# A Nanobody Against a SnoaL-like Domain

The target is a SnoaL-like domain-containing protein from Sordariomycetes.

Target sequence: MDGSYSVQCPQDQSVHPDIVSFLQSFYSVSDTPGETEKYVDMFTEDATFVLASKKAAGHSEITTLRQGMWEAVASRKHQLFQIFPFGKGSDEVMLYGTVALQLKNGGSAEIDWAARAELVRSAAGGNYRFKYYQVYLDTGAAAAYKK

Starting nanobody, with both chains numbered sequentially: QVQLQESGGGLVAAGGSLRLSCAASGNSISGYLMGWYRQAPGKERELVASILVDGDTIYADSVKGRFTISRDNAKNTVYLAMASLKPEDTAVYYCAAAPEEQRLLFILIGNPFDYWGQGTQVTVSS

Backbone model:
């Protein structure tokens, strides 16, 4: 595993390649310690980010949520499985995968997740950003955590 | 609902020791993950230590080896023993609680806590 964020897309090209590239870049940034400004800039200024039961609206709250991601975690690595568009050419997609976590106390966790994303881009050829990003996962999955 | 009240703060010389207590009421803490946070003037609140229901602990790097979190479910109390105190440990210390079923959320984002105390001041003089 070479740090690639490979992901399976529909073969009919119903998901724009720039959306795929954006998502791969997002999880690479997500798994990199620090990089808080870069991470937050991947969201629009009025974006909504939901992680399980926690909601963050706008860059200030997303920054706080991002900082919390590293309080217990020493390292993390997402794997991406498949992307599902809401119709051909849609800027709304779902995807799912796993994330492996190494904890500061020596423990580990591996978590299954699914996400819904609504993406926007400024002008043609502009960068994509999240307008909405929600992660679904089971916070009560006791077997995911090991120490 | 659980209510939390910190105590044990005060002024202490550098190199000294202090023990904070967090007394809980309204519900038993036996099913809660518990944490200590601190906030110095002009800084963001940061995790100091946490303890899960099963006794597993997590410490901030800056306090590891110097601070010890513990819980006494029979007394419904959580403690933070602080040793080798430094001026940079000066802050308001807050106790926090969340249901244990939020443990993966804590691991993922560090902040599932819905219940907070009022805080206790710790001041470390040089």

No binding was measured; the structures and the effects described here are alike the output of a computed model.

## 1. G110Y

The substitution G110Y, in CDR3, was predicted to be a heavy loss for binding. In the starting design, the backbone of G110 hydrogen-bonded with the backbone of the target's G68. With tyrosine there, the model no longer placed the residue with confidence, so its new contacts cannot be read. A likely reason is size: glycine has no side chain to accommodate beside G68, whereas tyrosine brings a large ring. The starting design was kept.

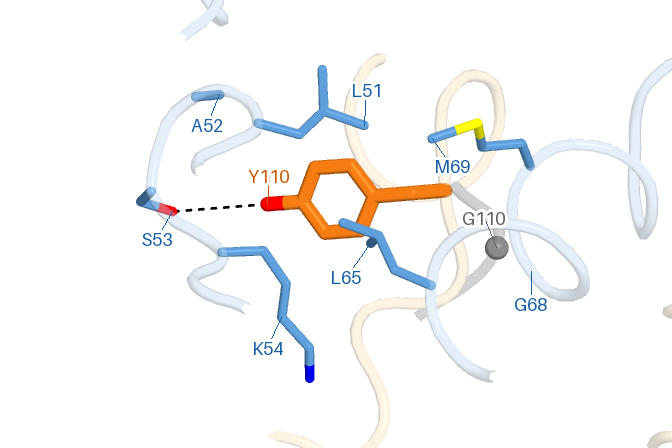
Close-up of G110Y with the old side chain in gray, the new one in orange, and target residues including K54, L65, G68 and M69 in blue. These views use one predicted model apiece and draw its polar contacts as dashes; a bond that most other predictions lack is treated as absent in the text.

## 2. P99L + Q102G

Set against the best design so far, the P99L + Q102G mutant was predicted to be far inferior. Both residues lie in CDR3. P99 had no lasting contact with the target, and Q102 only brushed the target's S53 and T139. Neither replacement was placed reliably. Such slight contacts do not explain so large a loss, and the pair was not separated, so neither substitution can be blamed. Both were dropped.

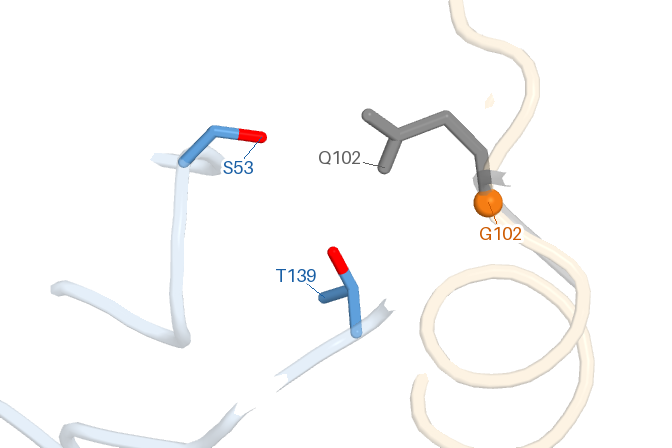
Close-up of Q102G, with target residues S53 and T139.

## 3. R103L

Compared with the best design so far, the R103L mutant was predicted to bind tighter. This CDR3 residue lay against the target's Y145 both before and after the change. Around it, the binder's D56 gained a salt bridge with the target's K147, and the backbone of L47 gained a hydrogen bond to E71, while Y37 lost its own bond to E71. Leucine may suit the aromatic Y145 better because it is nonpolar and brings no charge. R103L was carried forward.

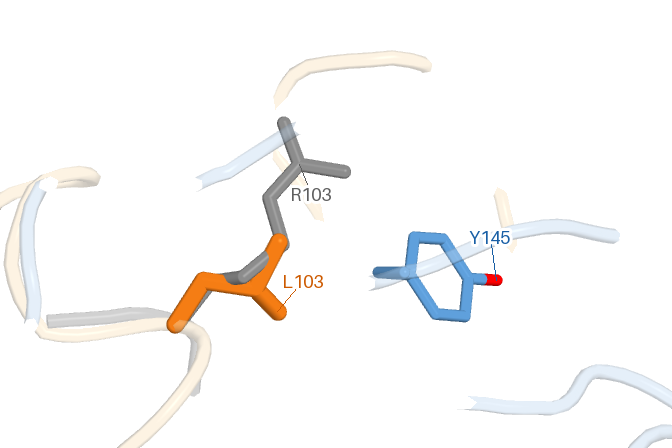
Close-up of R103L, with target residue Y145.

## 4. I58T

On this binder, I58T was expected to bind the target much more loosely. In CDR2, I58 had rested against the target's A72 and N105; T58 kept no lasting contact. The binder's F106 also came away from A72, and the backbone of T57 lost its hydrogen bond to N105. New contacts with the target's T139, from E101 and L105, did not make up for this. Threonine is smaller and more polar than isoleucine, which probably leaves A72 poorly covered. I58 was retained.

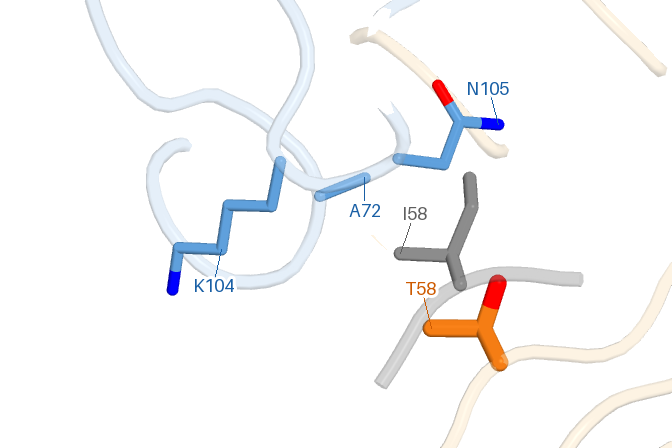
Close-up of I58T, with target residues A72, K104 and N105.

## 5. T57Q + L108N + I109T

The T57Q + L108N + I109T mutant, modelled in complex with the target, was seemingly no different as a binder. In CDR2, residue 57 kept its hydrogen bond to the target's N105, which comes from the backbone. In CDR3, L108 had sat against the target's L51, I111 and L137; N108 instead hydrogen-bonded to R76. T109 kept I109's contacts with L51 and L65 but not the one with K54. The new polar contact may have offset the lost nonpolar ones. None of the three substitutions was adopted.

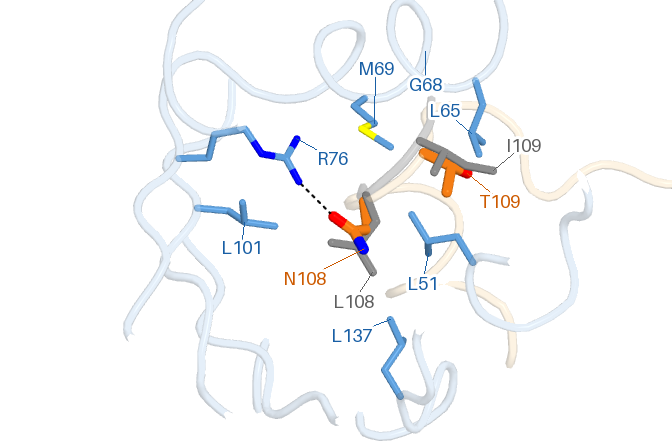
Close-up of L108N and I109T, with target residues including L51, L65, R76 and L137.

## 6. F106N + F113W

The pair F106N + F113W was predicted to be a severe loss for binding. Both residues are in CDR3. F106 had covered the target's A72, but N106 made no lasting contact; residue 113 had none before or after. The binder's Y37 and E101 gained hydrogen bonds to the target, yet the prediction still fell. Replacing a large aromatic side chain with a small polar one plausibly uncovers A72, though the part played by F113W was not isolated. Both phenylalanines stayed.

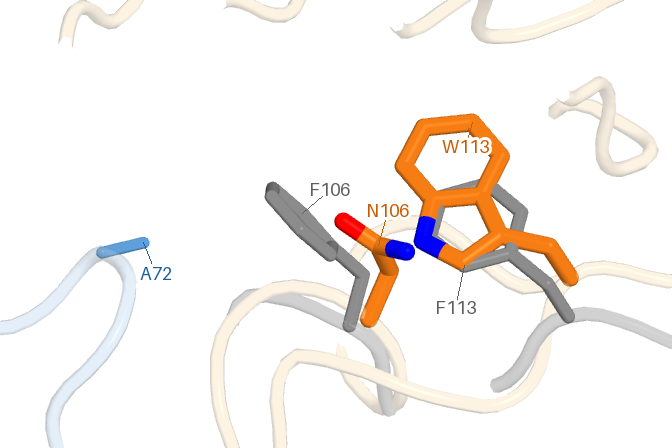
Close-up of F106N and F113W, with target residue A72.

## 7. G110K

Set against the best design so far, the G110K mutant was predicted to be far inferior. The backbone pairing between G110 and the target's G68 gave way to side-chain contact with G68 and E71. Elsewhere, the binder's L47 lost its contact with E71, I58 its contact with A72, and the backbone of T57 its bond to N105. Lysine's positive charge might have been expected to suit the acidic E71, but the bulk of the side chain probably cost more. G110 was kept.

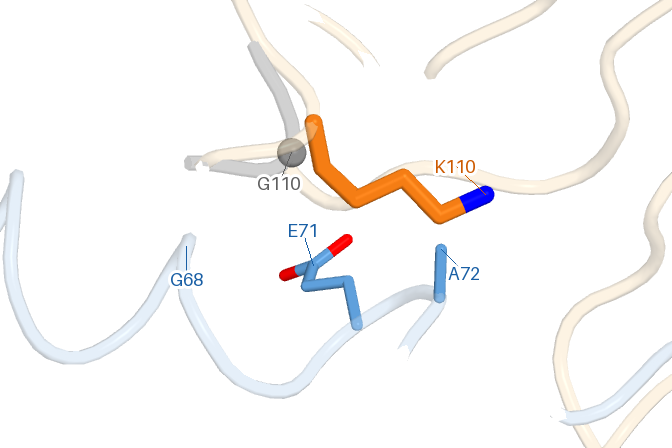
Close-up of G110K, with target residues G68, E71 and A72.

## 8. D54Y + L108V

Compared with the best design so far, the D54Y + L108V mutant was predicted to bind tighter. In CDR2, D54 had only grazed the target's Y145, and Y54 made no lasting contact. In CDR3, V108 kept L108's contact with the target's L51 but not those with I111 and L137. The binder's Y37 regained a hydrogen bond to E71, while D56 lost its salt bridge with K147. These mixed changes do not explain the gain, which belongs to the pair. Both substitutions were carried forward.

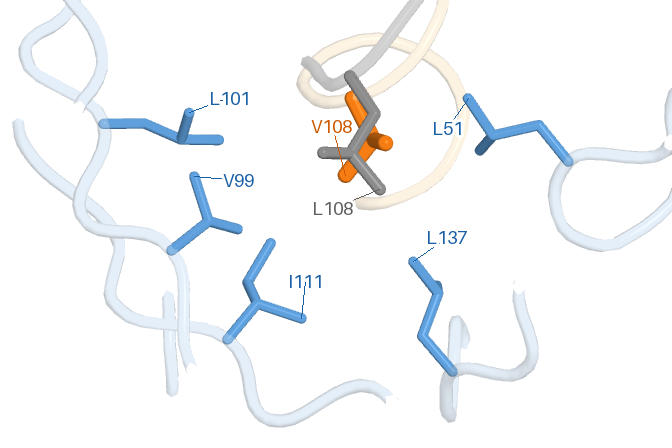
Close-up of L108V, with target residues including L51, L101, I111 and L137.

## 9. D56I + L105D + I107T

On this binder, D56I + L105D + I107T was expected to bind the target much more loosely. In CDR2, D56 had hydrogen-bonded to the target's Y145. In CDR3, L105 had touched K54 and T139, and I107 had lain against the target's L103 and Y145. None of the replacements was placed with confidence. Putting an acid and a small polar residue where two nonpolar side chains had been may have weakened the CDR3 contact, but the three effects cannot be separated. All were dropped.

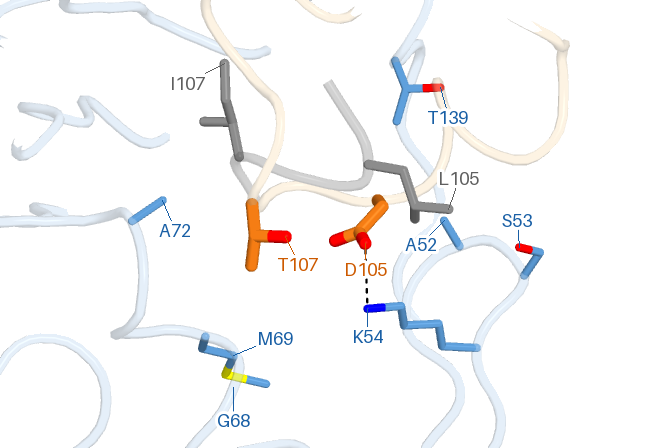
Close-up of I107T and L105D, with target residues including K54, M69, A72 and T139.

## 10. D56E + L103I

The D56E + L103I mutant, modelled in complex with the target, was seemingly a weaker binder. In CDR2, D56 had hydrogen-bonded to the target's Y145; E56 lay against K147 instead. In CDR3, I103 still rested on Y145, as L103 had, but the binder's L105 lost its contact with K54. The longer acid may have given up the Y145 bond in reaching K147, though the pair leaves the cause open. Neither substitution was kept.

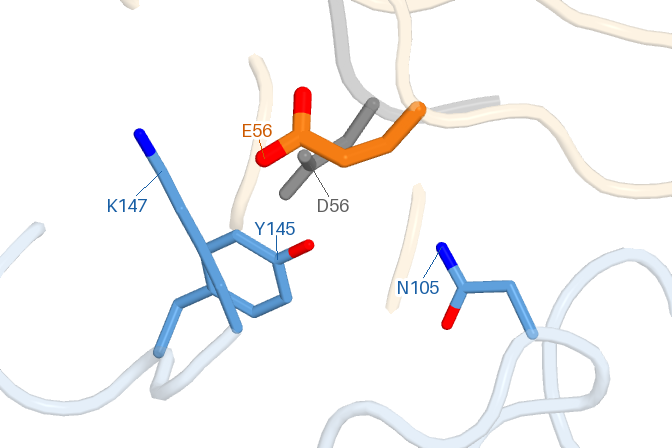
Close-up of D56E, with target residues N105, Y145 and K147.

## 11. Y54E + D56S + Q102R

The combination Y54E + D56S + Q102R was predicted to be a gain for binding. In CDR2, Y54 had been idle, whereas E54 hydrogen-bonded to the target's Y145, the residue D56 had previously held. S56 turned to N105, with both a hydrogen bond and close contact. In CDR3, residue 102 had no lasting contact before or after. The binder's E44 also gained a hydrogen bond to T64. Two polar side chains now served two polar-capable partners, which may underlie the gain, although the substitutions were not tested apart. All three were carried forward.

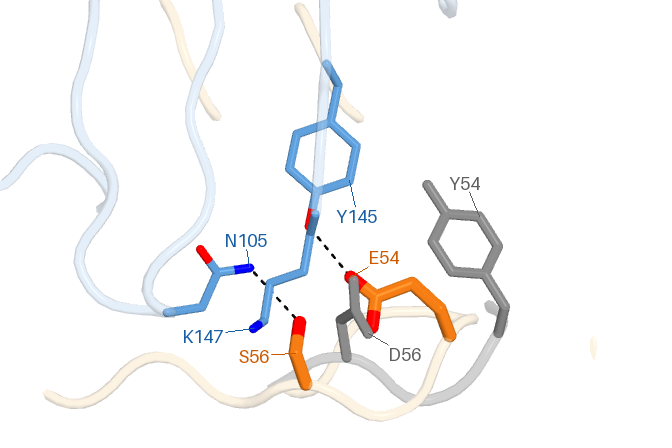
Close-up of D56S and Y54E, with target residues N105, Y145 and K147.

## 12. S56V

Set against the best design so far, the S56V mutant was predicted to be far inferior. In CDR2, S56 had hydrogen-bonded to the target's N105 and lain close against it. V56 merely skimmed N105, Y145 and K147, and the binder's E54 lost its hydrogen bond to Y145. Valine's side chain cannot form hydrogen bonds, so it probably suits this polar spot poorly. S56 was restored.

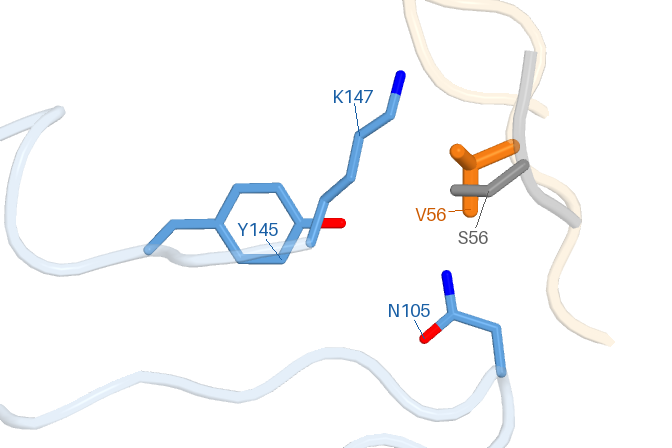
Close-up of S56V, with target residues N105, Y145 and K147.

## 13. E54D + I107L

Compared with the best design so far, the E54D + I107L mutant was predicted to bind the same. In CDR2, D54 kept the hydrogen bond to the target's Y145. In CDR3, L107 kept I107's contacts with the target's L103 and Y145. Each substitution preserved the character of its side chain, acidic in one case and nonpolar in the other, which fits the unchanged prediction. E54 and I107 were retained.

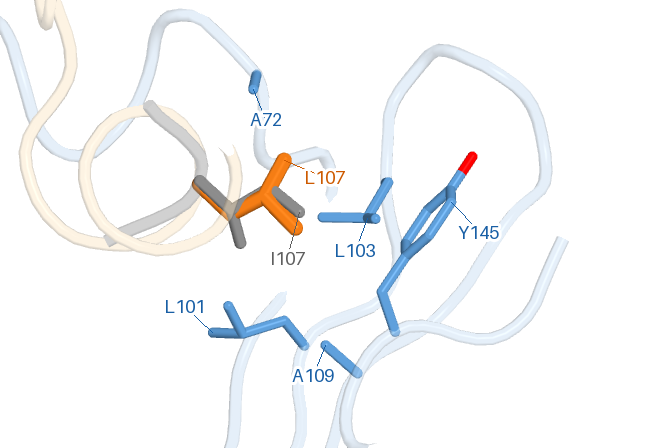
Close-up of I107L, with target residues including A72, L101, L103 and Y145.

## 14. L103I + G110H

On this binder, L103I + G110H was expected to bind the target much more loosely. Both lie in CDR3. I103 kept the contact with the target's Y145 and added A142. G110 had hydrogen-bonded through its backbone to K54; H110 lay against G68 and E71 instead. The binder's Y37 lost its contacts with E71, and E44 its bond to T64. The added bulk at 110 is a plausible cause, but the pair does not prove it. Both changes were dropped.

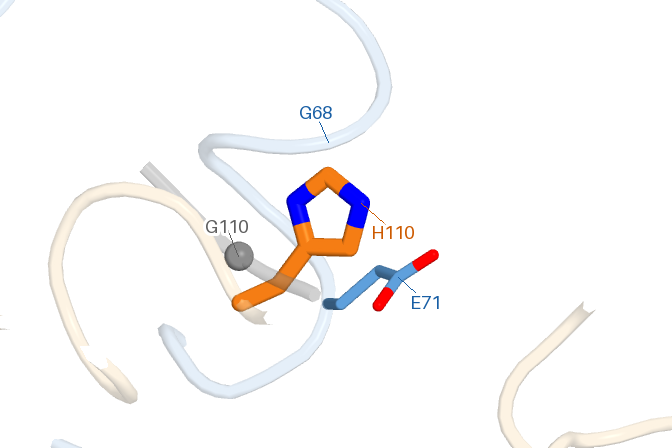
Close-up of G110H, with target residues G68 and E71.

## 15. S56N + T57I + L103F

The S56N + T57I + L103F mutant, modelled in complex with the target, was seemingly a far weaker binder. In CDR2, N56 only skimmed N105, Y145 and K147, losing the hydrogen bond S56 had made to N105, while I57 gained a backbone hydrogen bond to that same residue. In CDR3, F103 still lay against Y145. The binder's E54 lost its bond to Y145, and E44 its bond to T64. Asparagine is polar but larger than serine, so size may matter at 56; the three effects remain entangled. None was kept.

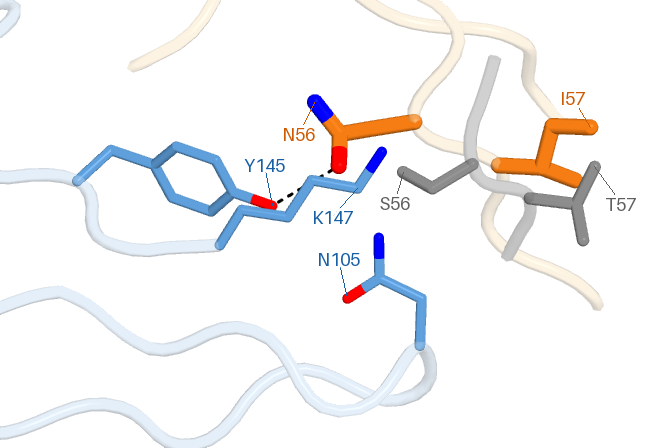
Close-up of S56N and T57I, with target residues N105, Y145 and K147.

## 16. E101H

The substitution E101H was predicted to be a non-event for binding. In CDR3, residue 101 lightly touched the target's T139 both before and after. With so little contact at stake, exchanging an acid for histidine plausibly had little to disturb. E101 was kept.

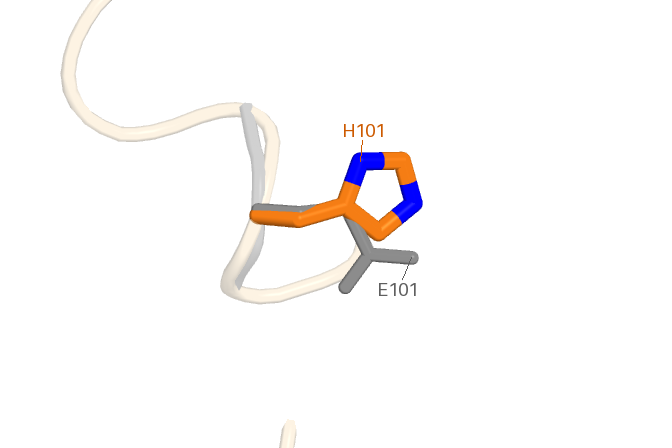
Close-up of E101H, with no target residue close enough to be drawn.

## The best design overall

The best design was the mutant from the eleventh trial. It differs from the start by D54E, D56S, Q102R, R103L and L108V, and was predicted to bind far better than the starting design.

Final sequence: QVQLQESGGGLVAAGGSLRLSCAASGNSISGYLMGWYRQAPGKERELVASILVEGSTIYADSVKGRFTISRDNAKNTVYLAMASLKPEDTAVYYCAAAPEERLLLFIVIGNPFDYWGQGTQVTVSS

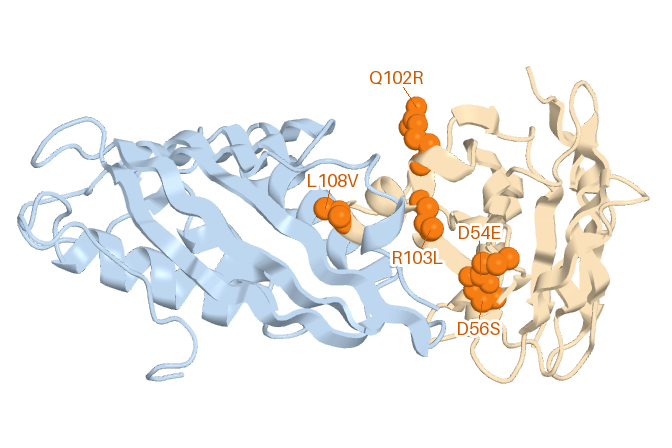
The whole final complex, with the target in pale blue, the binder in pale orange, and the side chains that differ from the start as orange spheres.

## What this target wants from a binder

The predictions favor a nonpolar CDR3 flanked by small, well-matched polar contacts from CDR2. Position 110 should stay glycine: tyrosine and lysine each failed alone, and histidine failed in company. Position 58 needs a nonpolar side chain over the target's A72 and N105. F106 also covers A72 and is best kept, though its loss was tested only alongside F113W.

At 56, serine suits N105. Valine failed there alone, and asparagine and glutamate appeared only in weaker combinations. An acid at 54, either glutamate or aspartate, can hold Y145. At 103, leucine was favored over arginine against Y145; isoleucine and phenylalanine remain unresolved, since they were never tried alone.

Leucine or isoleucine serves at 107, and L105 is best left nonpolar, though the evidence against polar residues at these two positions comes from one triple mutant. Position 108 looks more tolerant, and 101 accepts histidine. The main things to avoid are bulk at 110, a polar residue at 58, and a side chain at 56 that gives up the bond to N105.